Nanobody design against a bacterial anti-sigma factor antagonist

The target was a bacterial anti-sigma factor antagonist, possibly a single domain of the protein. Its site comprised two helical stretches and the adjoining loops. Every structure and outcome here was computed rather than measured, so all statements about binding are predictions.

Target sequence: MQQITTGDFQVIDNCLMIRLPEEIDHHGAGIICENADKYLLREDVGNVVFDFENTRFMDSSGIGLIMGRYRKISCFGGRVYAIHVDRQIQKIFRLSGLNKIVEVLES

Starting nanobody, the first lead: EVQLVESGGGQVETGGSLRLSCQASGSVSRIPVEAWFRQRPGKEREFVATIWIALESPTYGSSVKGRFTISRDNAKSTVYLQMNSLKPEDTAVYYCYAKMLRRRSWGQGTQVTVSS

Predicted complex (target, then binder):
């Protein structure tokens, strides 16, 4: 039995809200991708919001998770947003180029 | 308006194969994602497989992974579900599904029956 806290998902208005876990590693990112993709099939989902409130660390797997959802949601003309982005995560966004595709919102 | 028509259902013995087709018609340009769902007797409709058309990126439900393959023929606007190593548990009505911006379409369904 696999007991993994890999994020919480909620659809609010037209947005899939994804509360990310404390660490985003290779295994966790894969599970988050699979679950998020099921929500992307819903007709009432056209945008994605990543919530970093609980997130302390993110590696290249996390970057890939965000990039992949951007590519998919862009097929609908939708946007990807991030909230609760602290200084450390913001630096990762700039170094990886995610700041060019993710809109960071003031929460 | 997009209309989806499934075909290829029928009866097959355990271990057999079937290939389902879903042909889209109407305003069919730029369907971003198509999927198959199924409904077993007395159960809720469940996810089987999906394909993101422009990304050629298929995803499968855990119960069918390795046995089913989703693909698309862009020229015919047709999505296929190749079902191999069929089990009695795969008996269900199979539905084609398409999602577009703020819209979705379901097919009418096609019956698949797998006998012992």
């Amino acid at each position: 039995m696999q007991q993994i806290t890999t994020g919480d998902f909620q659809v609010i208005d037209n947005c899939l809200m994804i509360r990310l876990p404390e660490e985003i590693d290779h295994h966790g990112a894969g599970i988050i991708c699979e679950n998020a993709d099921k929500y992307l099939l819903r007709e009432d989902v056209g945008n994605v919001v990543f919530d970093f409130e609980n997130t302390r660390f993110m590696d290249s797997s996390g970057i890939g998770l965000i990039m992949g959802r951007y590519r998919k949601i862009s097929c609908f003309g939708g946007r990807v947003y991030a909230i609760h982005v602290d200084r450390q995560i913001q630096k990762i966004f700039r170094l990886s180029g995610l700041n060019k595709i993710v809109e960071v919102l003031e929460s | 308006e997009v209309q989806l028509v499934e075909s290829g259902g029928g009866q097959v013995e355990t271990g057999g194969s079937l290939r389902l087709s879903c042909q889209a018609s109407g305003s069919v340009s730029r369907i971003p994602v198509e999927a198959w769902f199924r409904q077993r007797p007395g159960k809720e409709r469940e996810f089987v497989a999906t394909i993101w058309i422009a990304l050629e990126s298929p995803t499968y439900g855990s119960s069918v992974k390795g046995r089913f393959t989703i693909s698309r023929d862009n020229a015919k606007s047709t999505v296929y579900l190749q079902m191999n190593s069929l089990k009695p548990e795969d008996t269900a009505v199979y539905y084609c599904y398409a999602k577009m911006l703020r819209r979705r379409s379901w097919g009418q369904g096609t019956q698949v029956t797998v006998s012992s």

Numbering runs sequentially along each chain, without an antibody scheme. On the target, Leu40, Leu41 and Phe76 offered hydrophobic surface, bordered by Arg42, Glu43 and Val45 in a loop and by Arg71, Lys72 and Cys75 in a helix. All mutations were in the nanobody, each variant being made from the current lead and compared with it.

Y97S/K99L changed two CDR3 residues. Tyr97 had hydrogen-bonded to the backbone of target Leu41, and Lys99 to that of Leu40, Arg42 and Val45. The variant ranked about the same and was not kept. Ser97 made no steady contact and Leu99 only grazed Leu41 and Phe76, but new hydrogen bonds from binder Arg102 and Arg104 to the target backbone may have compensated.

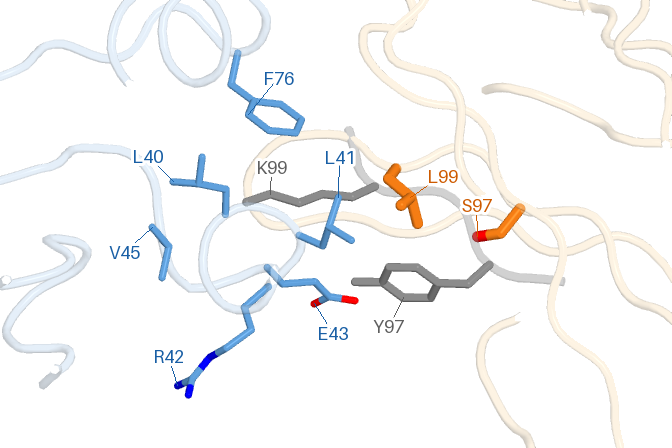
Y97S/K99L near target Leu40 to Glu43, Val45 and Phe76, with old side chains gray, new ones orange and target residues blue. Each close-up shows one of several predicted models, with close polar atoms joined by dashes; only those that persist from model to model count as bonds in the text.

Y97W/L101V replaced the same tyrosine along with CDR3 Leu101, which lay against target Phe76. It ranked worse. No reliable pose emerged, leaving the two effects unresolved.

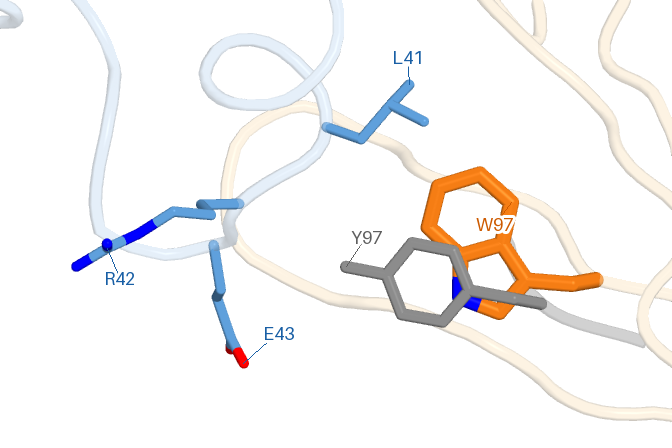
Y97W with target Leu41, Arg42 and Glu43.

W52D altered the CDR2 tryptophan that packed against target Leu40, Lys72 and Phe76. This ranked far worse, with no dependable pose. A small, charged aspartate probably could not replace the ring's broad nonpolar surface.

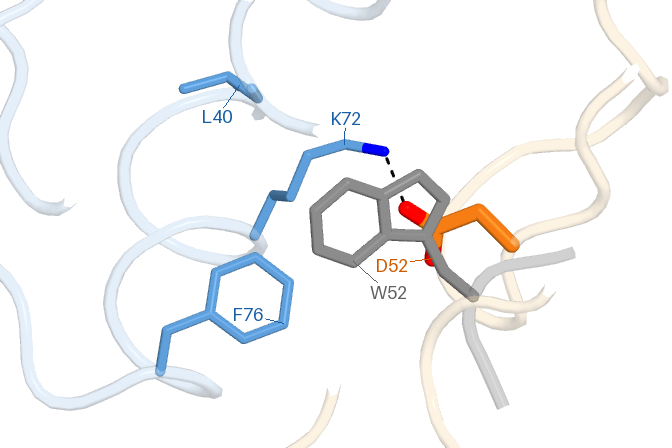
W52D with target Leu40, Lys72 and Phe76.

K99I removed the lysine that bonded to three target backbone positions and packed on Leu41, Arg42 and Phe76. The variant ranked far worse and could not be placed confidently. Isoleucine cannot make those bonds, but neither could the leucine tolerated alongside Y97S, so its branching near the backbone or the absence of that second mutation may have mattered.

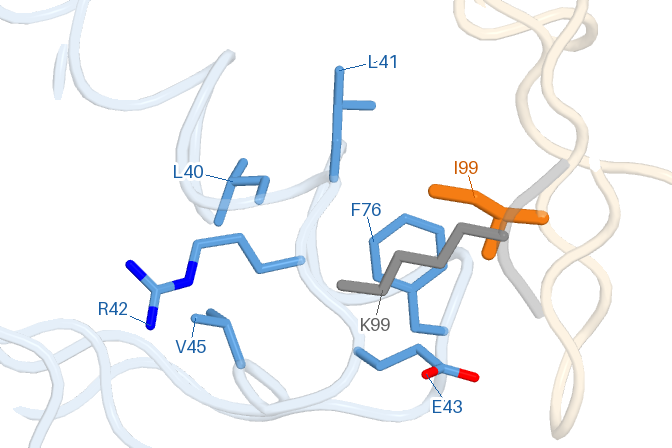
K99I with target Leu40 to Glu43, Val45 and Phe76.

V33W/L101F put aromatic rings at CDR1 Val33, which touched target Leu41 and Phe76, and at Leu101, also on Phe76. It ranked worse. Crowding was plausible, though no trustworthy pose was available to show it.

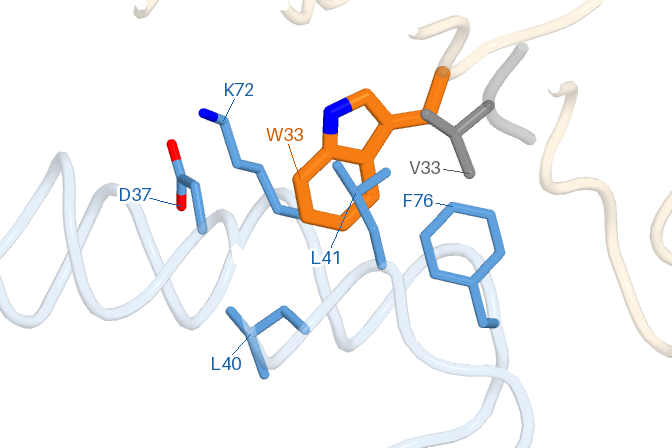
V33W with target Asp37, Leu40, Leu41, Lys72 and Phe76.

L55H changed a CDR2 leucine resting on target Arg71 and Lys72. The ranking was essentially unchanged, and the lead stayed. His55 made no steady contact, suggesting that the leucine's packing was dispensable.

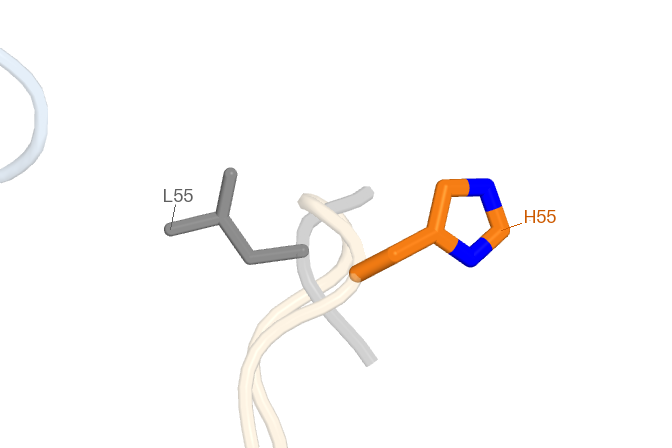
L55H, with the old binder laid onto the new pose and no target residue close enough to draw.

K99R/R103S exchanged the backbone-bonding lysine and CDR3 Arg103, which only brushed target Glu43. The pair ranked far better and became the current lead. Arg99 kept all three backbone partners and added packing on Glu43, while Ser103 remained peripheral. Arginine's broad guanidinium group may suit a cluster of backbone carbonyls, although neither mutation was tested alone.

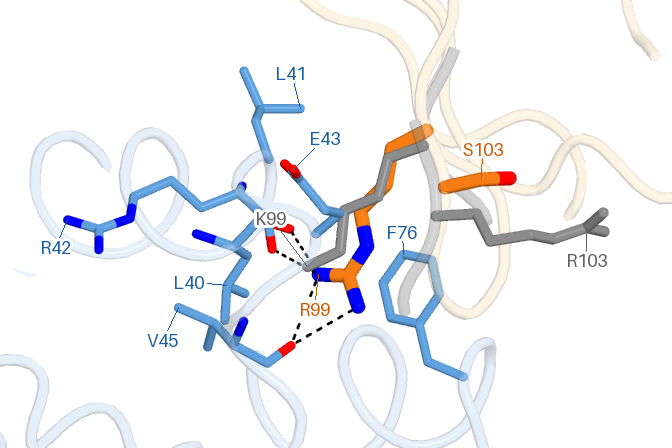
K99R/R103S with target Leu40 to Glu43, Val45 and Phe76.

V33G removed a side chain that in the new lead packed on target Leu41. It ranked worse. Gly33 scarcely reached Phe76, and CDR2 contacts shifted, with binder Leu55 leaving Arg71 and Lys72. The valine may have helped position the neighboring loop.

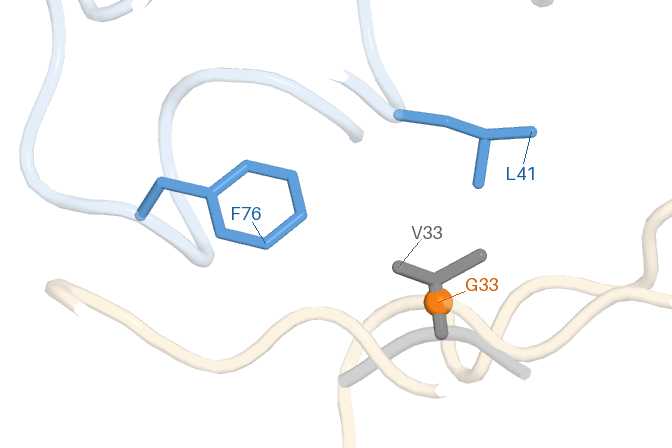
V33G with target Leu41 and Phe76.

W52M replaced the tryptophan, which now touched target Cys75 as well as Leu40, Lys72 and Phe76. The result ranked far worse and lacked a reliable pose. Methionine is also hydrophobic, so the ring's size and flat shape probably mattered.

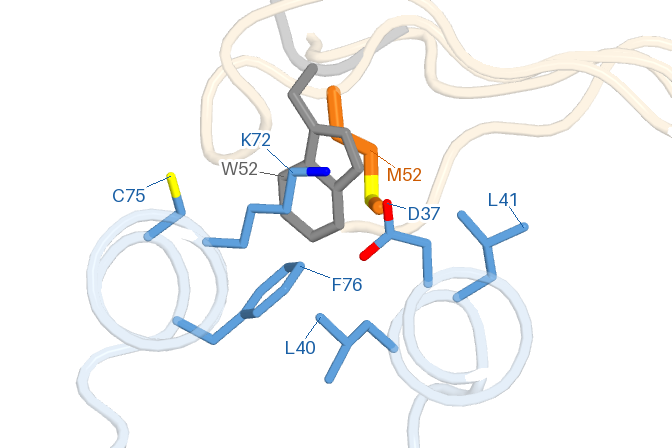
W52M laid onto the earlier design's pose, with target Asp37, Leu40, Leu41, Lys72, Cys75 and Phe76.

T59K/R99W changed CDR2 Thr59, which touched target Glu34 and hydrogen-bonded to Asp37, together with the backbone-bonding Arg99. It ranked far worse, and its placement was uncertain. Tryptophan may have fitted poorly against the target loop, but the lysine could also have contributed.

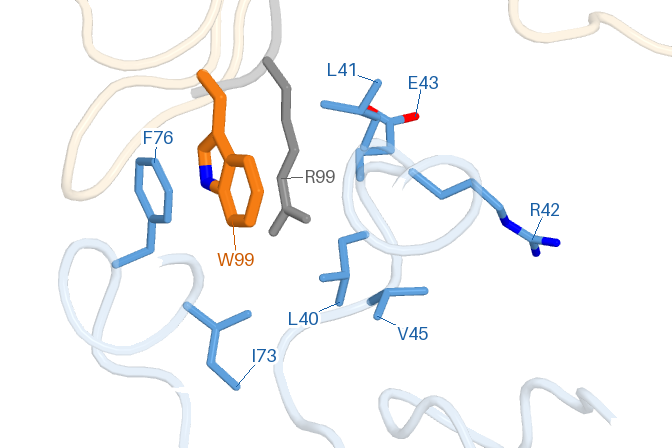
R99W with target Leu40 to Glu43, Val45, Ile73 and Phe76.

T50V/S103F altered CDR2 Thr50, packed on target Leu41, and Ser103, at the edge of Glu43. This variant ranked far worse. Val50 barely reached Leu41, Phe103 gained nothing, and binder Trp52 lost Cys75. Despite the added hydrophobicity, packing appeared to loosen.

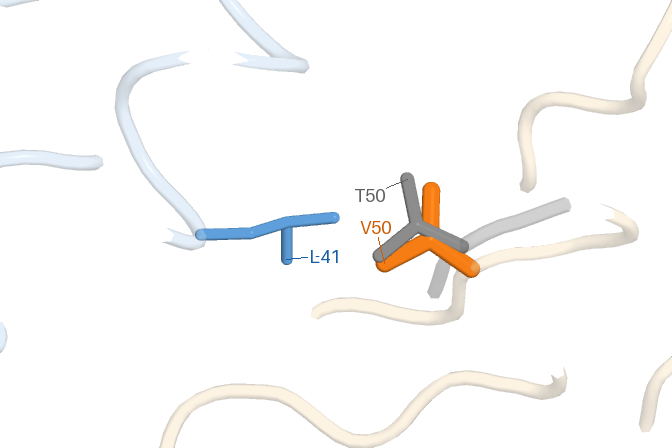
T50V with target Leu41.

V33W/L55D replaced the valine on target Leu41 and the leucine on Arg71 and Lys72. It ranked far worse. Trp33 reached Asp37, Leu40, Leu41, Lys72 and Phe76, but binder Trp52 lost Leu40, and Asp55 found no steady partner despite the positive charges nearby. The two tryptophans may have competed for one surface.

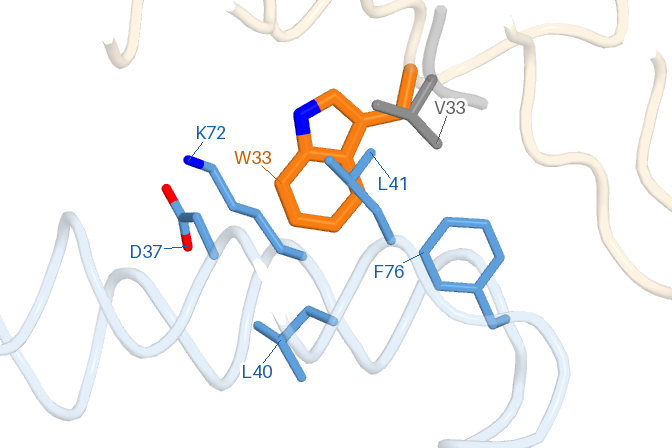
V33W with target Asp37, Leu40, Leu41, Lys72 and Phe76.

V33I/R102T lengthened the valine on target Leu41 and replaced CDR3 Arg102, which skimmed Glu43. The pair ranked far worse. Ile33 packed on both Leu41 and Phe76, and Thr102 still skimmed Glu43, so the contacts did not explain the drop.

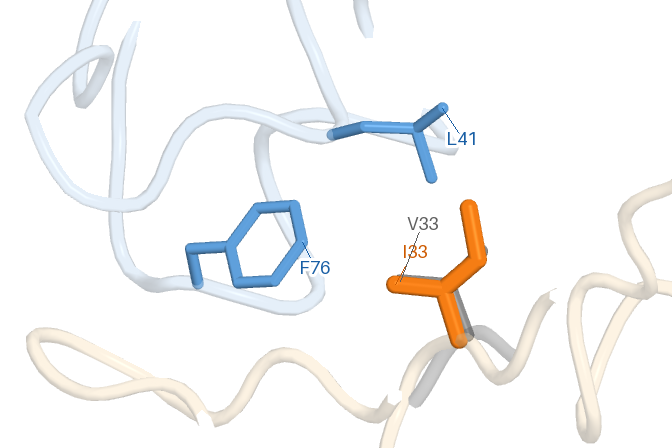
V33I with target Leu41 and Phe76.

L101F/S103N changed the leucine on target Phe76 and the serine beside Glu43. It ranked worse. Both new residues kept those contacts, while binder Val33 gained Phe76 and Trp52 lost Cys75, small shifts that offered no clear cause.

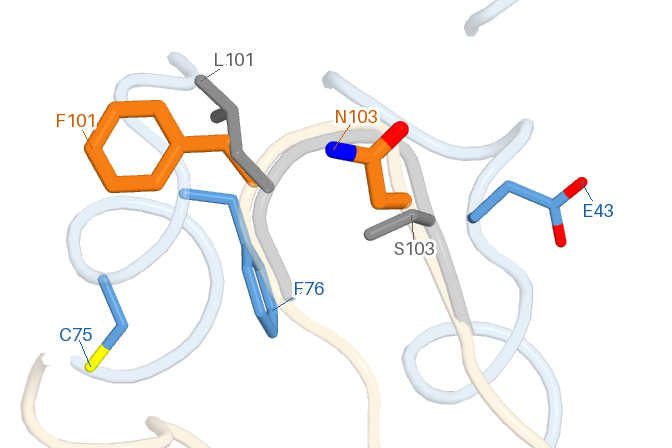
L101F/S103N with target Glu43, Cys75 and Phe76.

V33F/S103G mutated the valine on target Leu41 and the serine that grazed Glu43. The variant ranked far worse, without a credible pose. Excess bulk at position 33 was one possible cause, and a more flexible CDR3 another.

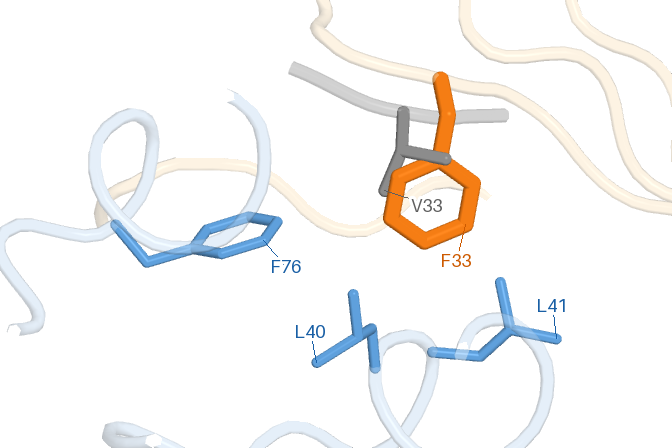
V33F with target Leu40, Leu41 and Phe76.

P32V replaced a CDR1 proline lying against target Phe76. It ranked better and became the current lead. Val32 covered both Cys75 and Phe76, although binder Trp52 lost its Phe76 contact. The branched side chain, or release from proline's backbone constraint, probably improved the fit at this helix end.

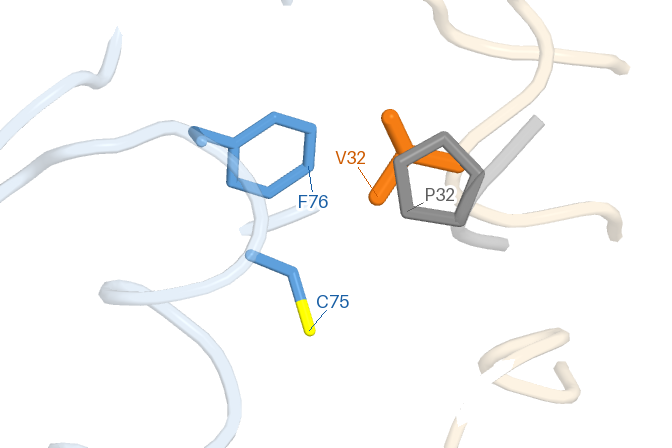
P32V with target Cys75 and Phe76.

S57D/L101R changed CDR2 Ser57, in marginal contact with target Lys72, and Leu101, on Phe76. It ranked level with the lead and was not adopted. Asp57 formed a salt bridge with Lys72, and Arg101 packed on Phe76 and hydrogen-bonded to its backbone. Losses elsewhere, including the bond from binder Thr59 to Asp37, or the cost of desolvating new charges may have offset these gains.

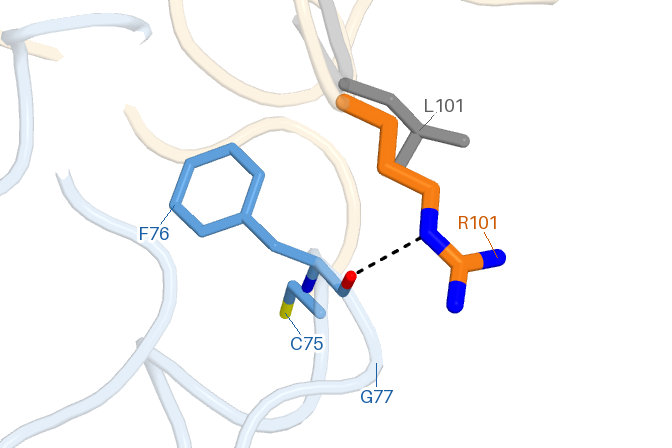
L101R with target Cys75, Phe76 and Gly77.

S103V/R104I altered two CDR3 residues near target Glu43, which Ser103 brushed and Arg104 held in a salt bridge. This ranked worse. Val103 had no steady contact, and Ile104 packed on Glu43 but could not pair with its charge, the likeliest cause.

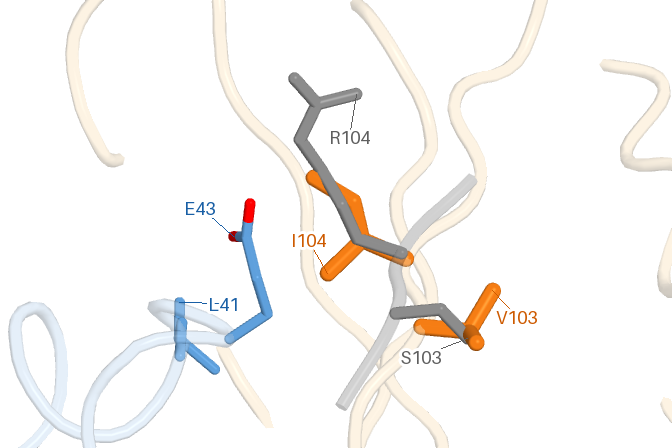
S103V/R104I with target Leu41 and Glu43.

P58I/L101R replaced CDR2 Pro58, which had no steady target contact, and the leucine on target Phe76. The variant ranked better and became the current lead. Arg101 again packed on Phe76 and bonded to its backbone, and binder Trp52 regained Phe76, although the Thr59 bond to Asp37 was again lost. Ile58 stayed off the target. Since L101R had brought no net gain alongside S57D, an indirect effect of P58I on CDR2 may have contributed.

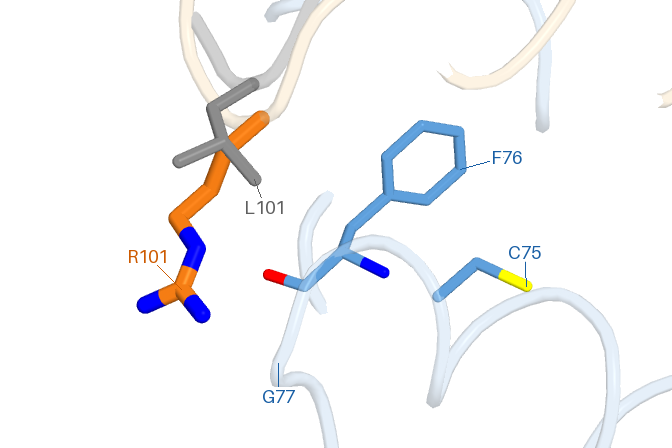
L101R with target Cys75, Phe76 and Gly77.

This design, carrying P32V/P58I/K99R/L101R/R103S, was the best overall. It ranked far better than the start, and its interface was predicted with confidence.

Final sequence: EVQLVESGGGQVETGGSLRLSCQASGSVSRIVVEAWFRQRPGKEREFVATIWIALESITYGSSVKGRFTISRDNAKSTVYLQMNSLKPEDTAVYYCYARMRRSRSWGQGTQVTVSS

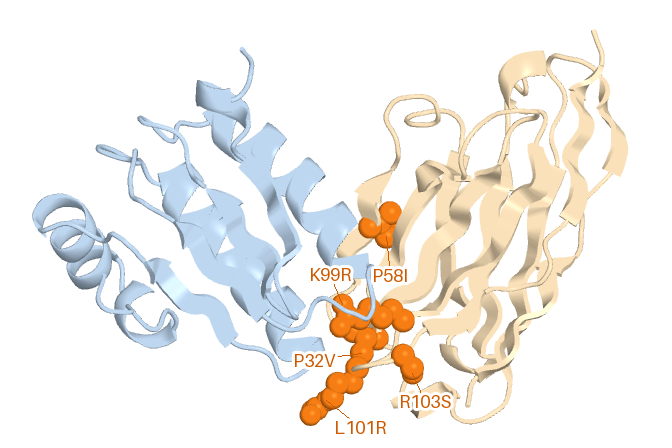
The final complex, with the target pale blue, the binder pale orange and side chains that differ from the start as orange spheres.

Overall, the predictions favored a binder that covered target Leu41 and Phe76 and hydrogen-bonded to the backbone beside them. Binder Val33, Phe37, Phe47, Thr50 and Tyr97 surrounded Leu41. Position 52 called for tryptophan's large ring across Leu40, Lys72, Cys75 and Phe76, and position 32 did better with valine than proline. The preferred CDR3 carried three arginines: Arg99 for the backbone of target Leu40, Arg42 and Val45, Arg101 for Phe76, and Arg104 for the charge of Glu43. Support for each arginine came from paired mutations, so their individual contributions remained uncertain.

The predictions argued against replacing binder Trp52, putting isoleucine or tryptophan at position 99, or giving up the charge at 104. Every variant that shrank or enlarged Val33 also ranked lower, though the larger residues always came with a second mutation. Position 55 tolerated histidine, and an added salt bridge to target Lys72 came with no net gain. Extra contacts or hydrophobic bulk did not by themselves mean better predicted binding.